Side-chain swaps in a nanobody against an MmcQ/YjbR family protein

The starting design was a nanobody modelled against an MmcQ/YjbR family DNA-binding protein from Bacteroidota, which it met with all three CDR loops and part of its framework. Every structure and binding outcome here came from computation, not experiment.

Target sequence: MDIEAARTTTLAHFVAEEYDHFGRIAYRIPPKKAGGKPGRTFLTLWPDTGYAVLMLDADLQAGLLDHPSGAFGPHPSKWGAKGATIMLLEKVNVKIFHEAVGIAHAHAKR

Starting nanobody: QVQLVESGGGLVQPGGSLRLSCAASRSLTDSDHVGWYRQAPGKERESVASHYDEREIVYADSVKGRFTISRDNAKNTVYLQMNSLKPEDTAVYYCTTLYLDTSEQSWGQGTQVTVSS

Predicted starting complex, target first:
């Protein structure tokens, strides 16, 4: 799937706030109350590279690295060692995307 | 907690250059994200240049080839070199950082850049 489909799927299925995060399209848990502090970011979309980054912990990341799609890998920075996980959008359909983002969304709410 | 102080703004003629600096009160590492945003009157704040870790730099299309972000972690300082300035570049420029350990984004108070004859 592409970046626009990823944006549409995320906003249609998850309670999230879209924002600009260092020039990337990003999604965070909305504030509990209007004007309150927003929650954690769980997903970023990278238009120039055509991938997404899931903000996971190391245990949740490990569960995705074995996915049969071959779409998932740790981010190459130290953020990857903490659980930041690349998802190759060209290797996922809407169902796989929804399931993976659901894991990250649930993690951000804890 | 983290304080960011921008400097180097001012009035400059079209085609001129400015170098913005951002001093961070806390040590920066190569894993910390740094960036520059700007806000013109009546417009939303927009990303100008972003430096993710040591490998990934992103520029807004409107500044590609004219602006260069850099950082000196030994001095806890982020830079924006702005060349070939245009009136459209007139804005308040903000430095921002995201530290790996806290995952909290910090913002400076901004520095004015005015490009005018």
């Amino acid at each position: 799937m592409d970046i626009e489909a990823a944006r549409t799927t995320t906003l249609a299925h998850f309670v999230a706030e879209e924002y600009d995060h260092f020039g990337r399209i990003a999604y965070r848990i909305p504030p509990k109350k209007a004007g309150g502090k927003p929650g954690r970011t769980f997903l970023t979309l990278w238009p120039d590279t055509g991938y997404a980054v899931l903000m996971l912990d190391a245990d949740l990341q490990a569960g995705l690295l074995d996915h049969p799609s071959g779409a998932f890998g740790p981010h190459p920075s130290k953020w990857g060692a903490k659980g930041a996980t690349i998802m190759l959008l060209e290797k996922v359909n809407v169902k796989i995307f929804h399931e993976a983002v659901g894991i990250a969304h649930a993690h951000a709410k804890r | 907690q983290v304080q960011l102080v921008e400097s180097g703004g001012g009035l400059v003629q079209p085609g001129g250059s400015l170098r913005l600096s951002c001093a961070a009160s806390r040590s920066l590492t190569d894993s910390d994200h740094v960036g520059w945003y700007r806000q013109a009157p009546g417009k939303e704040r927009e990303s100008v240049a972003s430096h993710y870790d040591e490998r990934e730099i992103v520029y807004a299309d409107s500044v590609k080839g004219r602006f260069t972000i850099s950082r000196d972690n030994a001095k806890n300082t982020v830079y924006l070199q702005m060349n070939s300035l245009k009136p459209e570049d007139t804005a308040v420029y903000y430095c921002t950082t995201l530290y790996l350990d806290t995952s909290e984004q910090s913002w400076g108070q901004g520095t004015q850049v005015t490009v005018s004859s």

Numbering runs sequentially along each chain, not by an antibody scheme. The nanobody's His33, Tyr37, Ser50, Tyr52, Thr96, Leu98 and Gln105 surrounded Phe22 on a target loop. CDR1 and CDR3 lay against the target's helical Lys78, Trp79 and Lys82, while CDR2 reached its strand residues Arg24, Trp46 and Tyr51. Each design was made from, and compared with, the best so far, called the parent. Swaps always refer to nanobody residues.

The first design was Glu56Phe, in CDR2, where the glutamate had rested on the target's Trp46 and hydrogen-bonded to its Tyr51. It was predicted to bind more weakly than the parent. No reliable pose emerged. Phenylalanine cannot make that hydrogen bond, which may have mattered in this arrangement of the loop.

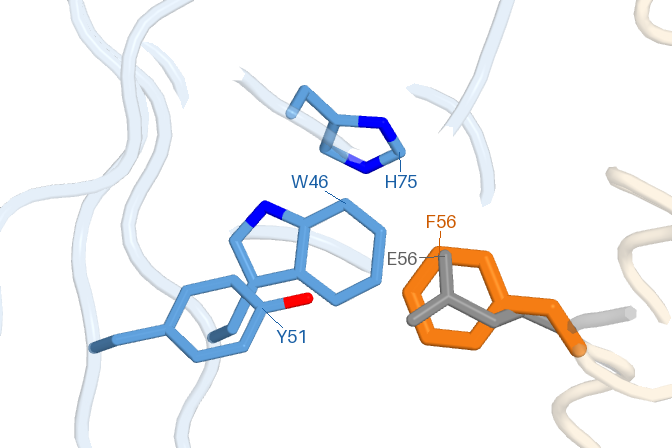
Glu56Phe laid onto the parent's pose by target Trp46, Tyr51 and His75, with the old side chain gray, the new one orange and target residues blue. These views use one predicted model apiece and draw its polar contacts as dashes; the text goes by what most predictions agree on, which may be fewer bonds.

Leu100Val changed a CDR3 leucine that lay against the target's Lys78, Trp79 and Lys82 and bonded to Lys82 through its own backbone. The design scored below the parent, and its placement was uncertain. The shorter valine may have lacked the reach to cover the helix.

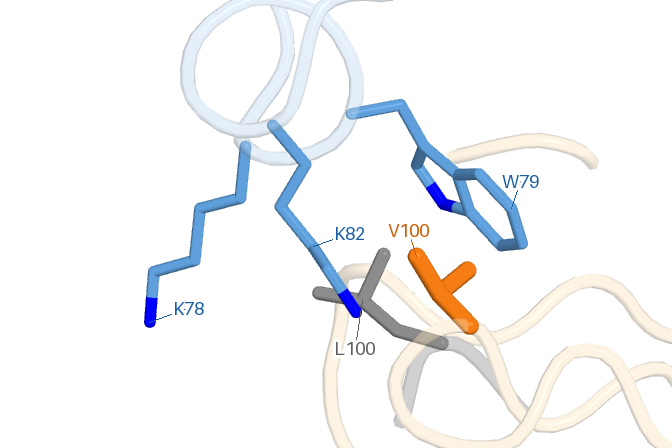
Leu100Val overlaid on the parent's pose, with target Lys78, Trp79 and Lys82.

In CDR1, Ser31Ala removed the hydroxyl from a residue that touched the target's Lys78 and made a backbone hydrogen bond to its Trp79. The modelled interface deteriorated sharply, leaving no dependable pose. Alanine keeps the same backbone, so the contacts do not explain so large a loss, though the hydroxyl may have helped shape the loop.

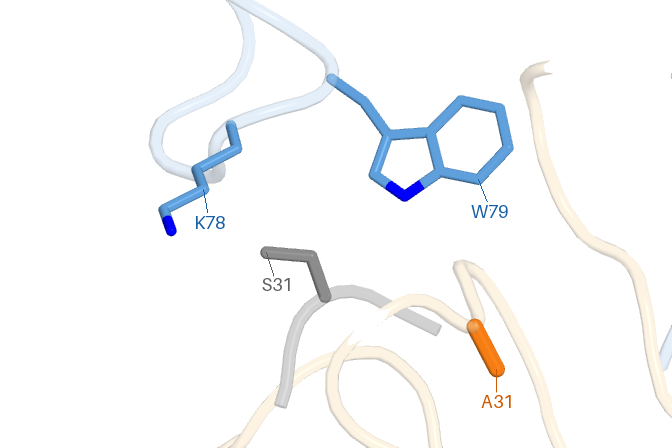
Ser31Ala placed on the parent's pose beside target Lys78 and Trp79.

Leu100Gln returned to the leucine on the target's Lys78, Trp79 and Lys82. This swap was expected to reduce affinity, and the model could not settle the complex. Glutamine is long enough, but its polar amide probably suited the tryptophan ring and the lysines' hydrocarbon stems less well.

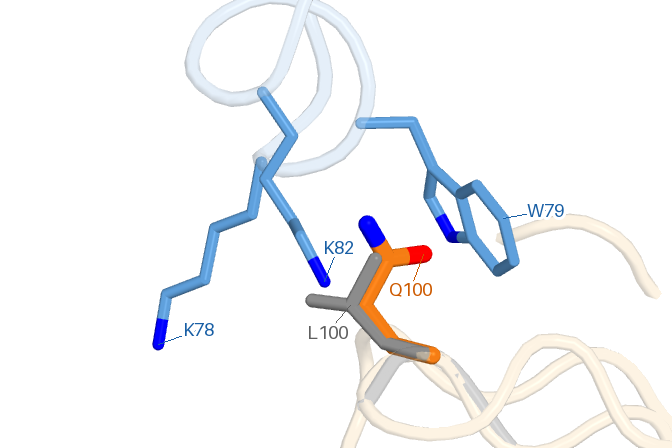
Leu100Gln on the parent's pose, near target Lys78, Trp79 and Lys82.

One design combined His33Ala in CDR1 with Arg55Gly and Glu56Phe in CDR2. His33 had touched the target's Phe22 and Trp79, hydrogen-bonding to the latter. Arg55 had only grazed target Pro76, and Glu56 had met Trp46 and Tyr51. The design was predicted to bind much more tightly and became the parent.

The nanobody shifted on the target. Ala33 stayed against target Phe22, Gly55 made no lasting contact, and Phe56 settled on target Trp46, His75 and Ser77. Framework Ser47 gained packing and a hydrogen bond at target Phe22, Ser50 traded its bond to the Phe22 backbone for one to Arg24, and Ser31 lost its contacts. Since Glu56Phe alone had scored lower, its effect apparently depended on one or both companions. Smaller residues may have let the ring find its seat, but no single swap can be credited.

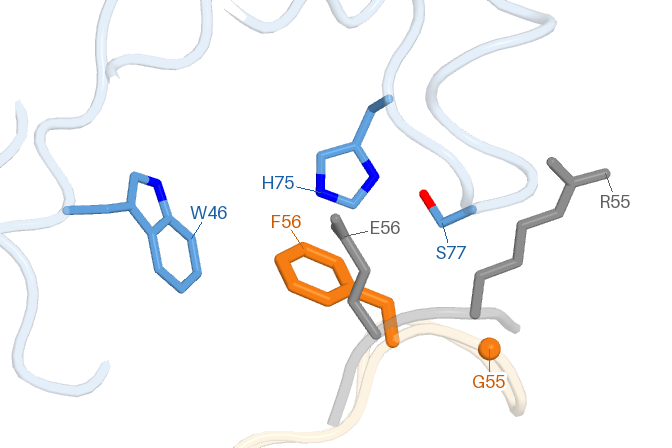
Glu56Phe and Arg55Gly by target Trp46, His75 and Ser77, with the old nanobody laid onto the new pose.

Leu98Trp enlarged a CDR3 residue that now touched only the target's Phe22. The modelled interface improved, and the swap was carried forward. Trp98 lay against target His21, Phe22, Thr41 and Trp79, with hydrogen bonds to Tyr19 and His21. Ala33 also gained contact with target Trp79, although a few contacts elsewhere lapsed. The broad indole probably filled space that leucine had left open, while adding a polar NH.

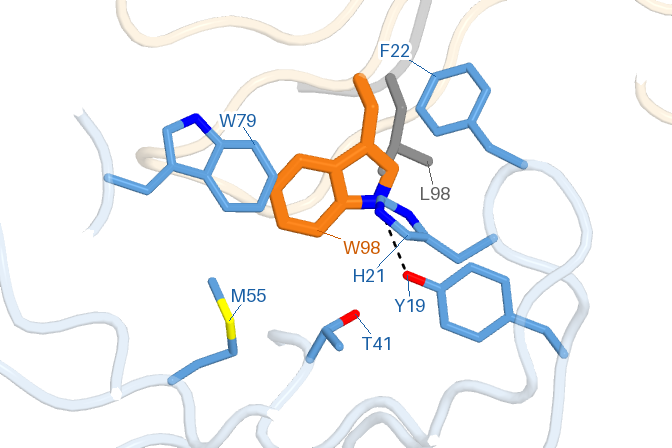
Leu98Trp among target Tyr19, His21, Phe22, Thr41 and Trp79.

Val34Ala trimmed a CDR1 residue that just brushed the target's Phe22. The design scored level with the parent and was not kept. Alanine was equally remote, and Ala33 lost its contact with target Trp79 at no evident cost. The side chain at 34 seemed to contribute little.

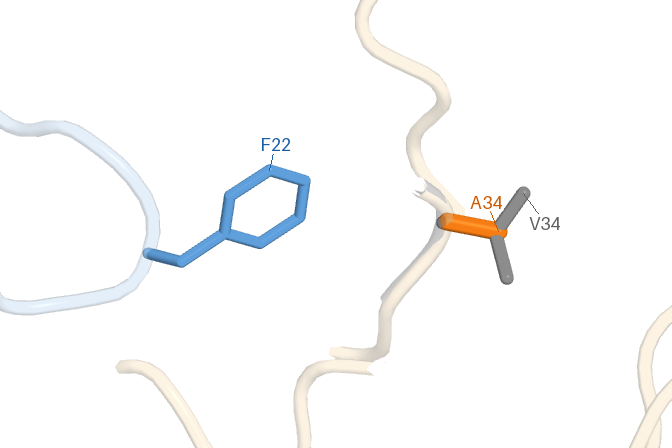
Val34Ala near target Phe22.

Tyr99Asn replaced a CDR3 tyrosine that had no persistent contact with the target. It was expected to enhance affinity, and this design became the parent. Asn99 made no steady contact either, but the backbone hydrogen bond to target Trp79 passed from the nanobody's Ser31 to its Asp30. The contacts do not really explain the gain, which may have come indirectly through loop shape.

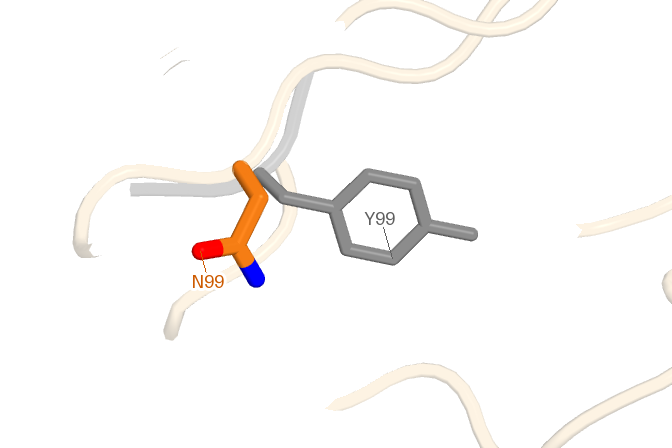
Tyr99Asn, with no target residue close enough to draw.

Trp98Thr shrank the residue that bonded to the target's Tyr19 and lay against its His21, Phe22, Thr41 and Trp79. The result scored far below the parent. Threonine kept only His21 and Phe22, and nearby contacts with target Trp79 were reshuffled. Together with the leucine result, this suggested that the site favored a large ring able to span it.

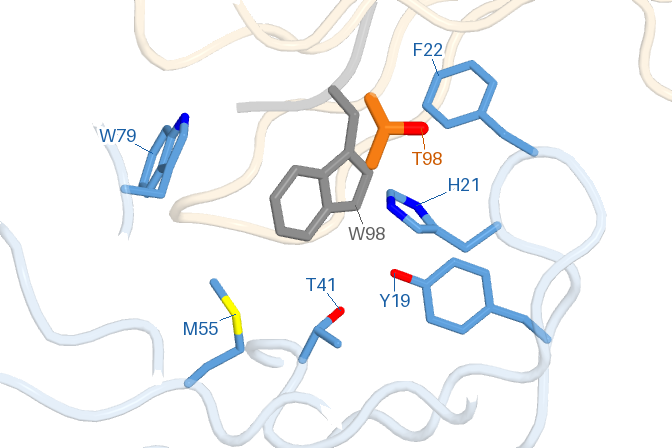
Trp98Thr with target Tyr19, His21, Phe22, Thr41 and Trp79.

Phe56Lys put a positive charge where the ring had rested on the target's Trp46, His75, Pro76 and Ser77. It was predicted to bind much more weakly, with no trustworthy pose. In the shifted arrangement this patch probably needed a flat, nonpolar partner, which a flexible lysine could not supply.

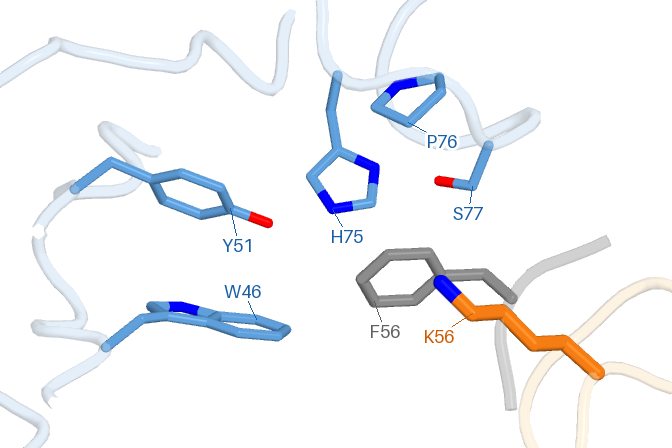
Phe56Lys beside target Trp46, His75, Pro76 and Ser77.

Asp30Leu altered a CDR1 aspartate that formed a salt bridge with the target's Lys78 and a backbone hydrogen bond to its Trp79. The modelled interface deteriorated. Leucine kept the backbone bond and still touched Lys78, so the missing charge pair was the likely cause.

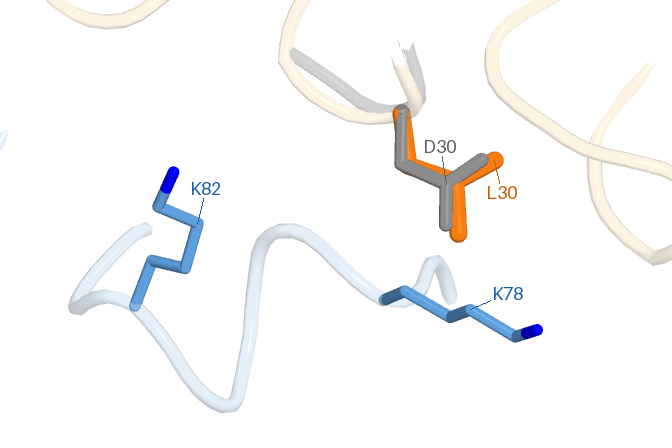
Asp30Leu next to target Lys78 and Lys82.

Asp30Tyr, Asp53Asn and Leu100Ile were made together. Asp30 had held the target's Lys78 and Trp79, Asp53 in CDR2 had touched target Ser77 and bonded to the Lys78 backbone, and Leu100 had covered Trp79 and Lys82. The combination was expected to reduce affinity greatly. The pose moved, taking Tyr30 to target Ser77, Asn53 to Pro74 and Pro76, and Ile100 to His75. Ser31 also lost a hydrogen bond to target Lys82. Removing two acids beside a lysine-bearing helix may have loosened the fit, but the swaps' effects could not be separated.

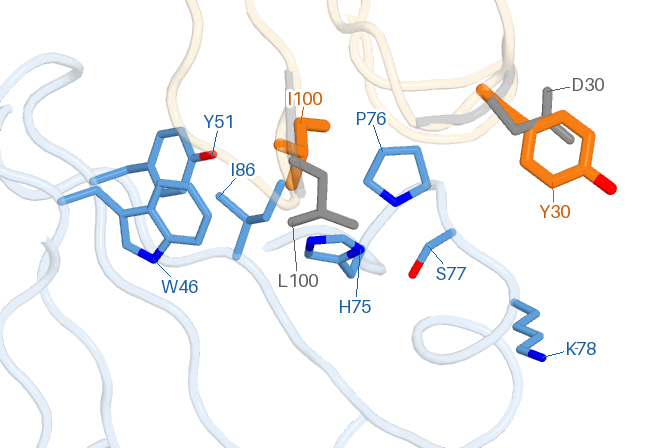
Leu100Ile and Asp30Tyr near target His75, Pro76, Ser77 and Lys78, with the old nanobody laid onto the new pose.

Val34Ser made the valine at the fringe of the target's Phe22 small and polar. Predicted binding was essentially unchanged, and the parent stayed. Serine also only skimmed Phe22, again suggesting a tolerant position.

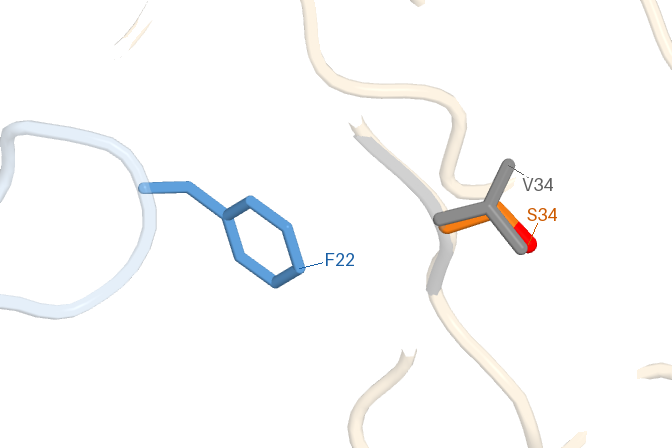
Val34Ser near target Phe22.

Glu104Met replaced a CDR3 glutamate that lay against the target's Lys37 and formed a salt bridge with it. The design scored about the same as the parent and was not adopted. Methionine hardly reached Lys37. This charge pair, on a target loop, may have been too exposed or mobile to contribute much.

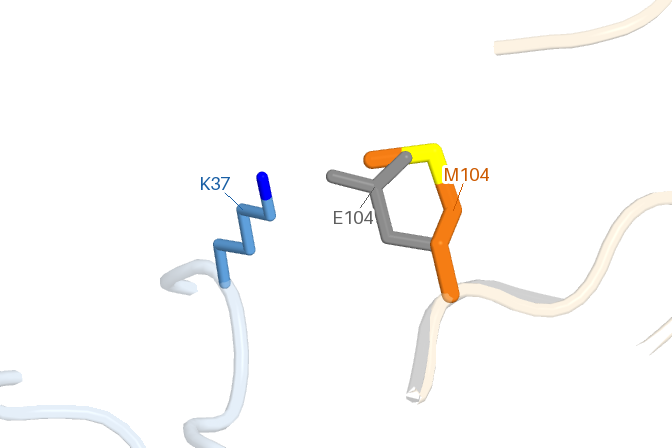
Glu104Met beside target Lys37.

Next door, Ser103Lys changed a serine that sat against the target's Arg40 and Thr41 and hydrogen-bonded to the Thr41 backbone. The modelled interface deteriorated badly. Lysine still touched Arg40 but lost Thr41 and brought like charges together. Repulsion and the missing bond probably both contributed.

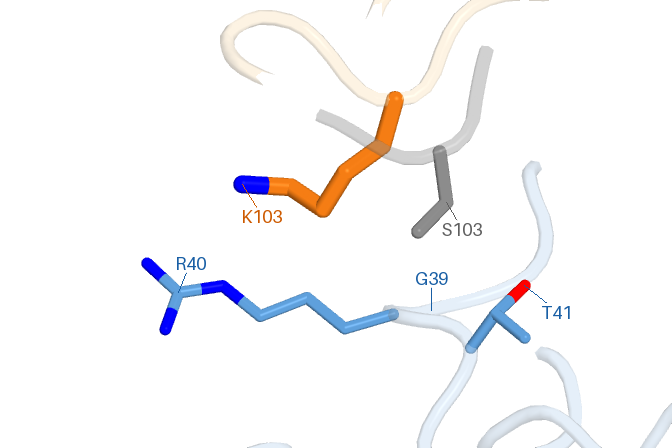
Ser103Lys by target Gly39, Arg40 and Thr41.

Another design joined Ser31Trp, Asp53Trp and Val58Met. Ser31 had bonded to the target's Lys82, Asp53 had met its Ser77 and Lys78, and Val58 in CDR2 had been only loosely near its Arg24 and Trp46. The design scored far below the parent. Trp31 found no stable contact, Trp53 leaned on target Lys78, and Met58 reached Arg24 and Trp46. Despite some gains elsewhere, Asp30 lost both its salt bridge and its backbone bond. Bulky rings may have disrupted the polar contacts along the helix, although no swap was tested alone.

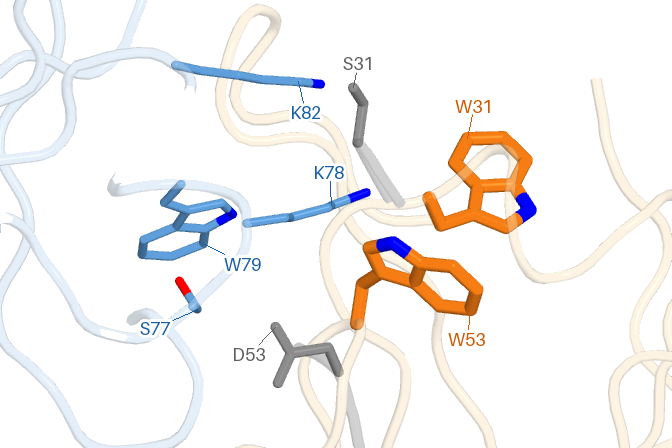
Asp53Trp and Ser31Trp by target Ser77, Lys78, Trp79 and Lys82.

Leu100Tyr put a ring in place of the leucine on the target's Trp79 and Lys82. It was expected to leave affinity about the same, so the parent was retained. Tyrosine kept both contacts, reached target Met55 and Ala84, and bonded to the backbones of Leu56 and Ala84, while the nanobody's Asp101 paired with Lys82. However, Tyr52 lost its bond to target His21 and Ser103 its packing on Thr41, so gains and losses may have cancelled.

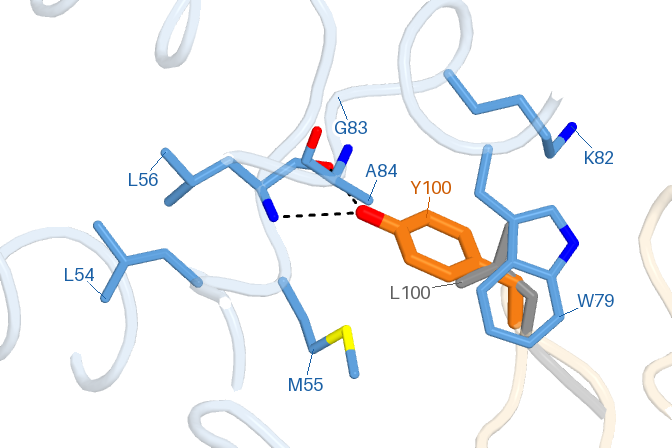
Leu100Tyr among target Met55, Leu56, Trp79, Lys82 and Ala84.

The best design overall carried His33Ala, Arg55Gly, Glu56Phe, Leu98Trp and Tyr99Asn. It was predicted to bind far more tightly than the starting nanobody, with a confidently modelled interface.

Final nanobody: QVQLVESGGGLVQPGGSLRLSCAASRSLTDSDAVGWYRQAPGKERESVASHYDEGFIVYADSVKGRFTISRDNAKNTVYLQMNSLKPEDTAVYYCTTWNLDTSEQSWGQGTQVTVSS

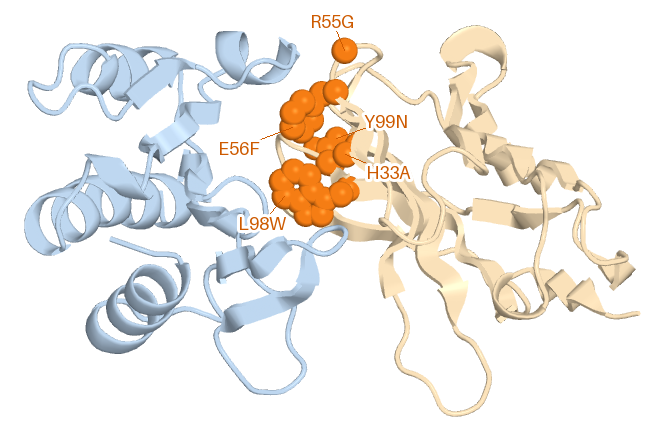
The whole final complex, with the target pale blue, the nanobody pale orange and side chains that differ from the start as orange spheres.

The predictions favored a binder that enclosed the target's Phe22 and covered its Trp79. Tryptophan at nanobody position 98 spanned both, supported by Ala33, Tyr37, Ser47, Ser50, Tyr52 and Thr96, most of which were never varied. Phenylalanine at 56 suited the target's Trp46 and His75 patch, but was favored only in the design background with Ala33 and Gly55. Position 100 did best with a long nonpolar or aromatic side chain, leucine or tyrosine, and asparagine was preferred to tyrosine at 99 for unclear reasons.

Around that core, the predictions favored an acid at 30 facing target Lys78, serine at 31 and 103, and, less certainly, aspartate at 53. Positions 34 and 104 tolerated the swaps tried. The changes to avoid were a smaller residue at 98, valine or glutamine at 100, lysine at 56 or at 103 beside target Arg40, and probably bulky rings in place of the small polar residues along the target's helix.